Nanobody variants against a MazF family transcriptional regulator

The target is a MazF family transcriptional regulator from Thermococcus: MSRRCEAPRGLRQWEVVLLEFPFSDSPKKKLRPVLVLSNSDFNRISNSVVVCQITSNLSSGFKEYNVFIEPGDVCLYGDAFMRPSLVKPYMVFSVSKREVRFKVGVLSEEKADEVKEKLKKLFD

The starting nanobody, numbered sequentially and not by an antibody scheme: QLQLVESGGGLVQAGGSLRLSCTASGSTGDMGWFRQGPGKEREFVAYIDRSGSKTYYADSVKGRFTISRDNAKNTLYLQMNSLKSEDTAVYYCAAFSPESLLPDVWGKGTRVTVSS

Structure prediction before any mutation:
Amino acid sequence: MSRRCEAPRGLRQWEVVLLEFPFSDSPKKKLRPVLVLSNSDFNRISNSVVVCQITSNLSSGFKEYNVFIEPGDVCLYGDAFMRPSLVKPYMVFSVSKREVRFKVGVLSEEKADEVKEKLKKLFD
Amino acid sequence: QLQLVESGGGLVQAGGSLRLSCTASGSTGDMGWFRQGPGKEREFVAYIDRSGSKTYYADSVKGRFTISRDNAKNTLYLQMNSLKSEDTAVYYCAAFSPESLLPDVWGKGTRVTVSS
């Protein structure tokens, strides 16, 4: 499935992006996928963004709190591909914008709503 | 270290068929085929999970290309039918590690040229 859209200039809420792990002596860099949770207004004014972990290990974490996403659930930028994965809304952290290496795409509205519901459940 | 070797590329007339193979030096997880056309960025072609039961294709090849694998032989295949000049590219076999959206291991590629 290849739904395509244009990447915005800044970081948009619900974008899937890859973070760079800094390895000082490695020619190959390991990239970690995350979902941008913080809204676009916050992202514009802050040096950091709030994200949660994405994993391709489909047996990972807590089933009741995970959100399953497949390639059709993401509007892809450019030539990006996204394998079937789990969003883990409970694995929340803040990162500097400069750690973002690549933009993959943005979640469909339906899947973004599902993530919102899991976050609400987590904080009830 | 896992190694991937592609074969089966060549020159073919439009409308023709080719079958690409990729032999891995050991067991692999999920795998894919990617390609890079002249003057273009490398692009996704096809993906298959470890078991072989789930597959995904780029729209440009859907219905014409079939990805498959034989885990007993550590081999990945791409059957390419109804070839078009737009399919001219270097084709790369790739393997994914767990937790990665991007392939960790690439083959060196095999060239496919589709003549009109």

All structures and binding outcomes here are computer predictions, not measurements.

1. What happens when binder residues Glu99, Ser100 and Leu101 all change to Gln? The first two hydrogen-bond through their backbones to target Ser56 and Arg83, respectively, while Leu101 rests against target Pro33 and Met82. The swaps are predicted to stabilize the complex, so this variant becomes the template, the best design so far and the base for the next step. Gln99 makes little contact, Gln100 keeps the backbone bond and reaches target Lys30, and Gln101 meets target Leu18 and Met82 while bonding to the Phe81 backbone. These new contacts may help, but no single swap can take the credit.

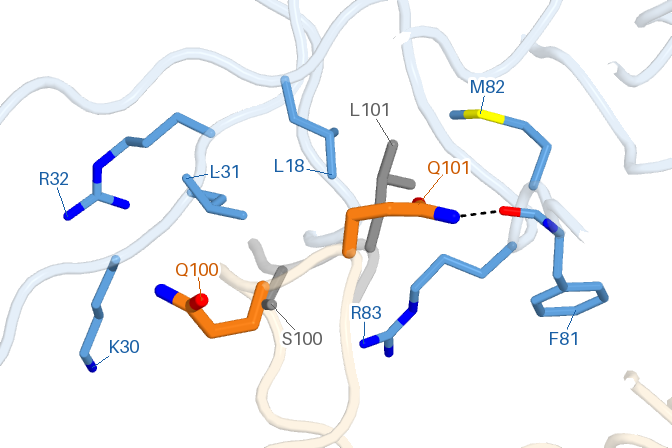
Leu101 to Gln and Ser100 to Gln near target Leu18, Lys30, Phe81, Met82 and Arg83, with old side chains gray, new ones orange and target residues blue. The close-ups each come from a single predicted structure, whose polar contacts are dashed; a bond that most other predictions lack is treated as absent in the text.

2. Binder Phe96 lies against target Phe81 and Arg83, so what does Phe96 to Val do? It is predicted to destabilize the complex greatly, and the template stays. No reliable bound arrangement emerges. Valine is hydrophobic, but probably too short to replace the ring's broad surface.

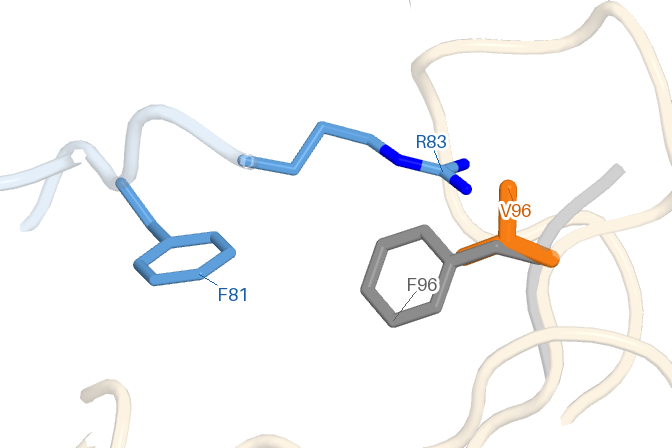
Phe96 to Val, overlaid on the template's pose, beside target Phe81 and Arg83.

3. How does Phe96 to Asp fare at that same contact with target Phe81 and Arg83? Strong destabilization is predicted again, with no trustworthy placement of the binder. Aspartate could in principle pair with arginine, but charge seems a poor substitute for aromatic packing here.

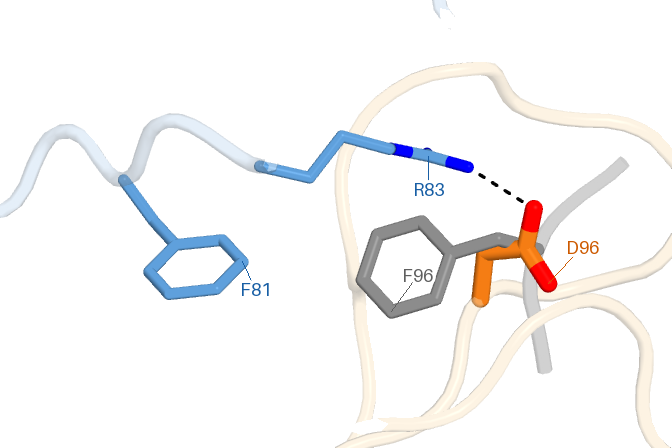
Phe96 to Asp beside target Phe81 and Arg83.

4. What follows from Gln99 to Glu together with Gln101 to Ile? Gln99 only grazes target Arg32 and Ser56, while Gln101 touches target Leu18, Met82 and the Phe81 backbone. The pair is predicted to stabilize the complex greatly and is carried forward. Glu99 regains its backbone bond to Ser56. Ile101 nestles among Leu18, Pro33 and Met82 of the target, and its main chain hydrogen-bonds to that of Arg83. Elsewhere, binder Tyr56 gains a bond to target Glu70, binder Leu102 trades Leu18 for Met82, and binder Tyr47 loses a bond to Arg83. Isoleucine plausibly suits this nonpolar patch, though the step does not separate the two swaps.

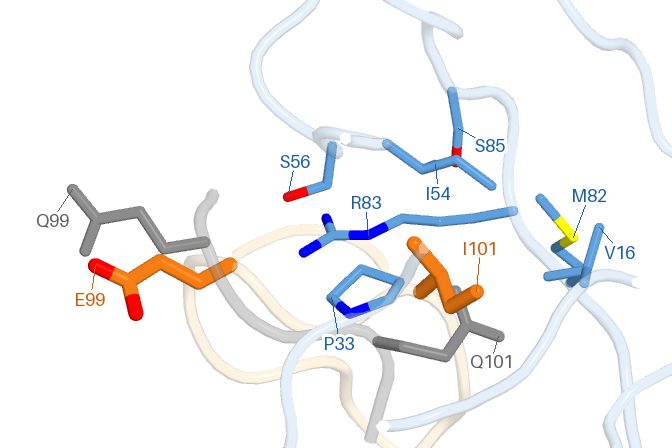
Gln101 to Ile and Gln99 to Glu near target Pro33, Ser56, Met82 and Arg83.

5. What about Ile101 to Val plus Leu102 to Asn? Ile101 holds the contacts just described, and Leu102 covers target Ala80, Met82, Phe102 and Val104. The prediction is a much less stable complex, so neither swap is kept. Val101 retains the main-chain bond but no longer reaches target Leu18, and Asn102 only skims the surface. Lost hydrophobic contact at either or both positions is the likely cause.

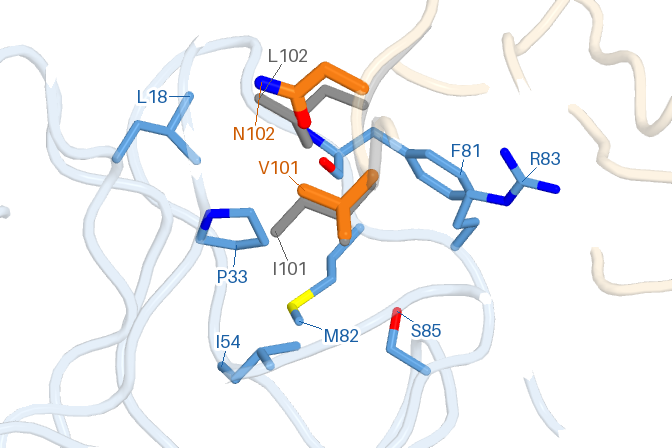
Ile101 to Val and Leu102 to Asn near target Leu18, Pro33, Phe81 and Met82.

6. How does Phe96 to Val behave alongside Pro103 to Leu? Phe96 sits against target Phe81 and Arg83, whereas Pro103 just brushes Phe81. Together the swaps are predicted to destabilize the complex severely. The binder has no dependable pose, as with Val96 alone, so Leu103 apparently cannot make up for the missing ring.

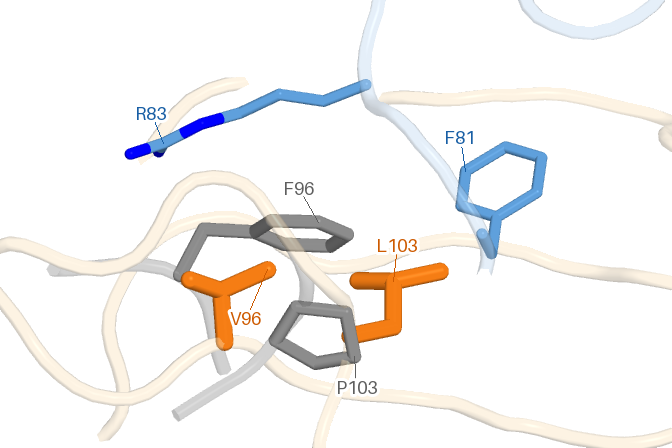
Phe96 to Val and Pro103 to Leu beside target Phe81 and Arg83.

7. What does Phe96 to Tyr do, adding a hydroxyl to the ring that meets target Phe81 and Arg83? Predicted stability is about the same, and the template keeps Phe96. Tyr96 still leans on Arg83 and now hydrogen-bonds to the Phe81 backbone, while binder Phe34 picks up target Ala80. The shared ring seems to be what matters, with the new bond bringing no net gain.

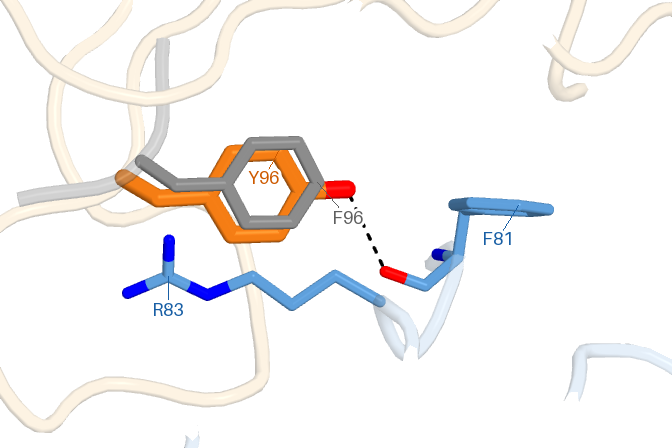
Phe96 to Tyr beside target Phe81 and Arg83.

8. And if Phe96 to Tyr comes with Ser97 to Arg and Pro98 to Gly? Next to the Phe96 contacts, Ser97 bonds through its backbone to target Arg83, which Pro98 scarcely reaches. This trio is predicted to destabilize the complex and is set aside. Tyr96 behaves as before, Arg97 loses the backbone bond, and Gly98 forms one instead. Since Tyr96 alone is neutral, the cost probably lies with the other swaps, perhaps through positive charge near Arg83 or a looser loop.

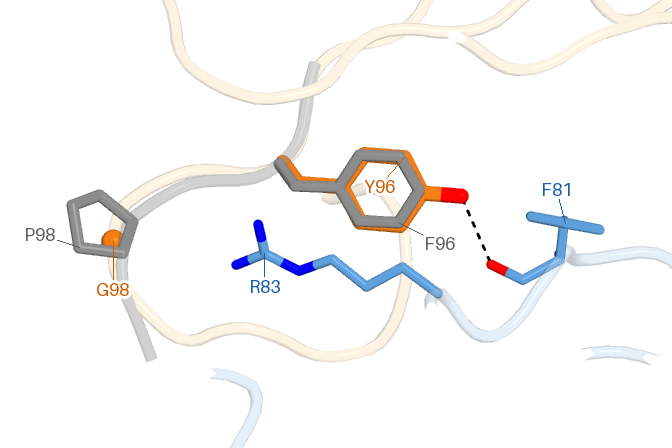
Phe96 to Tyr and Pro98 to Gly beside target Phe81 and Arg83.

9. Binder Tyr56 hydrogen-bonds to target Glu70 and rests on Pro71, Phe81 and Pro84, so what comes of Tyr56 to Trp? The swap is predicted to destabilize the complex, and Tyr56 stays. Trp56 keeps both prolines but loses Glu70 and Phe81. Tyrosine's smaller ring and hydroxyl appear better matched to this partly polar site.

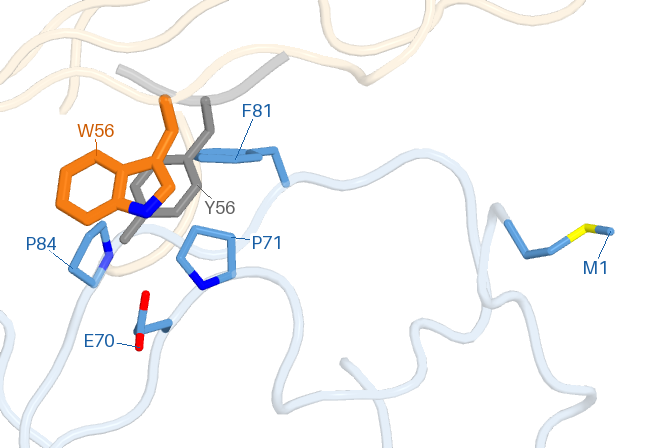
Tyr56 to Trp near target Glu70, Pro71, Phe81 and Pro84.

10. What is the effect of Tyr56 to Asn with Phe96 to Pro? Both rings touch target Phe81, with Tyr56 also reaching Glu70 and the two prolines, and Phe96 reaching Arg83. A large destabilization is predicted. Asn56 contacts only target Met1, although Pro96 still meets Phe81 and Arg83. Binder Lys54 gains a salt bridge to Glu70, but binder Asp30 and Arg42 lose theirs to target Arg83 and Asp79. Removing both rings may shift the wider interface.

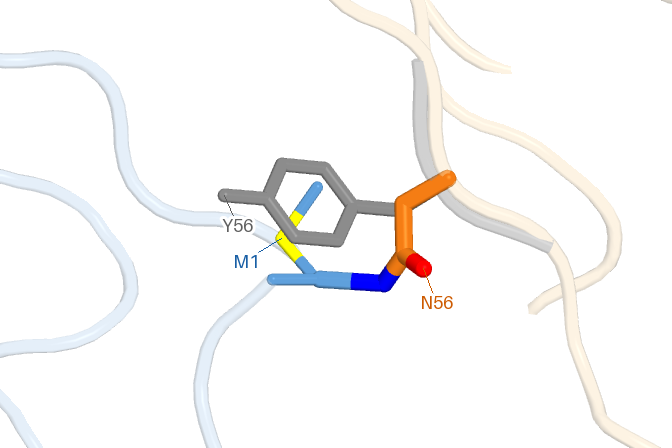
Tyr56 to Asn near target Met1, with the earlier binder overlaid on the new pose.

11. How do Phe96 to Met and Ile101 to Tyr work together? They replace the ring against target Phe81 and Arg83 and the branched side chain against target Leu18, Pro33 and Met82. They are predicted to destabilize the complex sharply, leaving no credible pose to inspect. Methionine lacks a flat face and tyrosine may crowd its site, but their shares of the loss are unknown.

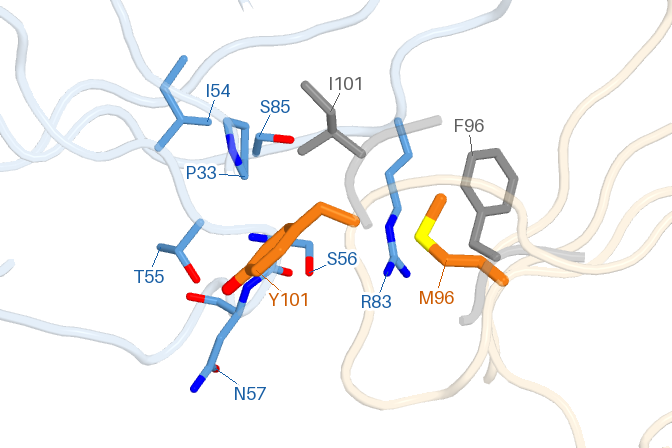
Ile101 to Tyr and Phe96 to Met, overlaid on the template's pose, near target Pro33, Ile54, Ser56 and Arg83.

12. What does Ile101 to Leu do, moving a branch in the side chain that touches target Leu18, Pro33 and Met82? The complex is predicted to lose stability, so Ile101 remains. Leu101 keeps Pro33, Met82 and the main-chain bond, but exchanges Leu18 for target Ile54 and Ser56. The two isomers are the same size, which suggests that shape, and perhaps reaching Leu18, matters here.

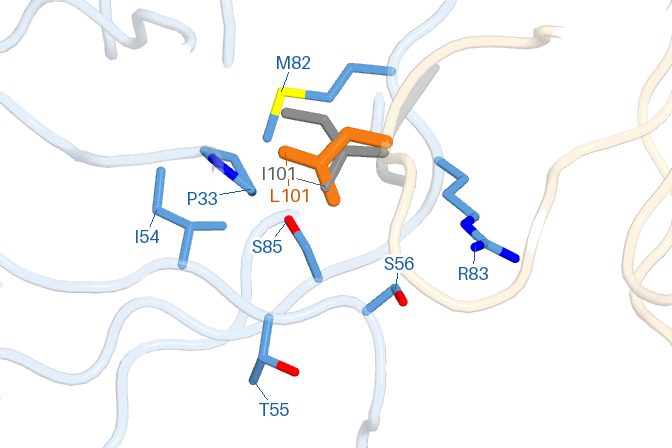
Ile101 to Leu near target Pro33, Ile54, Ser56, Met82 and Arg83.

13. What happens with Lys54 to Arg and Gln100 to Leu? Binder Lys54 has no steady partner on the target, and Gln100 bonds through its backbone to target Arg83. The pair is predicted to destabilize the complex and is dropped. Arg54 reaches target Pro84 and Leu100 keeps the backbone bond, so the local contacts do not explain the result. Loss of the salt bridge from binder Arg42 to target Asp79 may contribute.

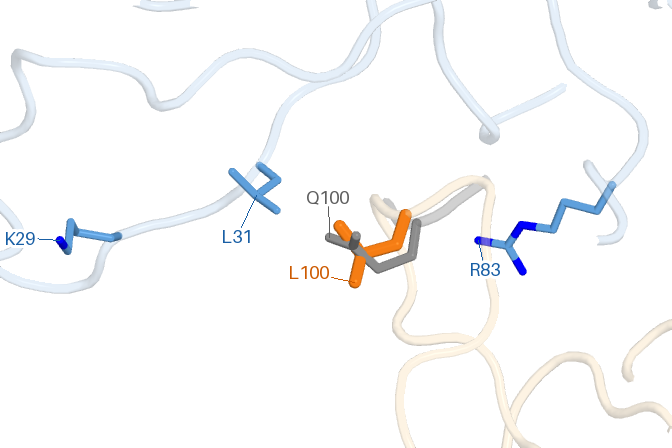
Gln100 to Leu near target Lys29, Leu31 and Arg83.

14. Binder Gly29 makes no lasting contact with the target, so what follows from Gly29 to Asp? This swap is predicted to stabilize the complex, and it joins the template. Asp29 forms a salt bridge with target Arg83, which already pairs with binder Asp30. A second carboxylate probably complements the arginine's positive charge further.

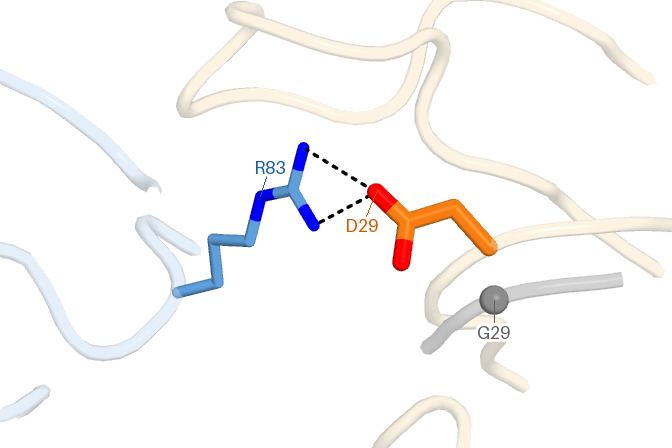
Gly29 to Asp beside target Arg83.

15. How does Phe96 to Tyr fare in this new template, where the ring still meets target Phe81 and Arg83? It leaves predicted stability essentially unchanged, and Phe96 is retained. The bond to the Phe81 backbone reappears, as does the contact between binder Phe34 and target Ala80. Either ring seems to serve.

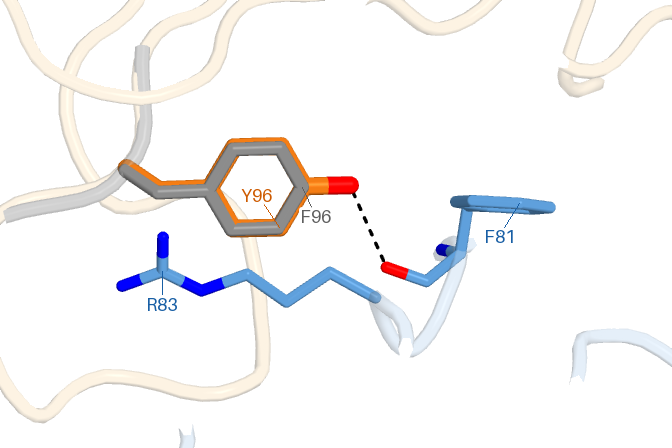
Phe96 to Tyr with target Phe81 and Arg83.

16. What results from Ile101 to Gly, at a position that contacts target Leu18, Pro33 and Met82 and bonds to the Arg83 main chain? It is predicted to destabilize the complex greatly, and no reliable pose is found. Glycine could still offer the backbone bond, so the likely cost is lost packing and added flexibility.

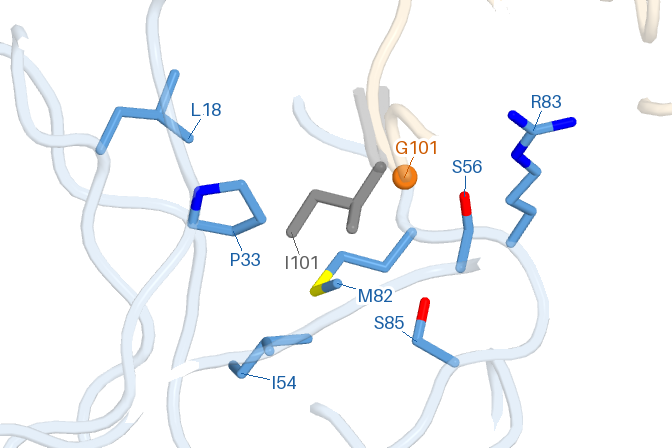
Ile101 to Gly near target Leu18, Pro33, Met82 and Arg83.

The best design overall is the template from step 14, predicted to form a far more stable complex than the starting nanobody. Its net swaps are Gly29 to Asp, Ser100 to Gln and Leu101 to Ile.

Its sequence: QLQLVESGGGLVQAGGSLRLSCTASGSTDDMGWFRQGPGKEREFVAYIDRSGSKTYYADSVKGRFTISRDNAKNTLYLQMNSLKSEDTAVYYCAAFSPEQILPDVWGKGTRVTVSS

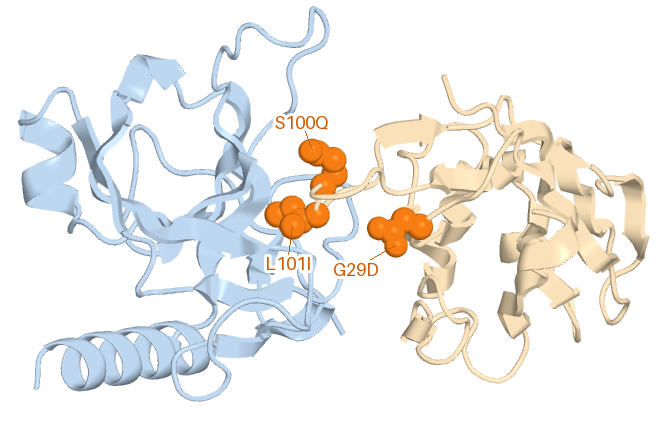
The whole final complex, with the target pale blue, the binder pale orange and side chains that differ from the start as orange spheres.

The predictions favor a binder that surrounds the target loop from Asp79 to Pro84. Binder Phe34, Phe44, Tyr47, Tyr56 and Phe96 gather their rings around target Phe81, though the first three are not varied here. Position 96 does best with Phe or Tyr, and position 56 with Tyr, which also bonds to target Glu70. Acidic side chains at binder positions 29 and 30 pair with target Arg83, which is also held by the backbone at binder positions 97, 100 and 101. On the neighboring nonpolar surface, Ile is favored at binder position 101, against target Leu18, Pro33 and Met82, with binder Leu102 extending the cover.

The same predictions argue against a small or charged residue at position 96, Trp at 56, and Gly or even Leu at 101. A polar residue at 102 and changes to Ser97 and Pro98 also look unfavorable, though that evidence comes only from combined swaps.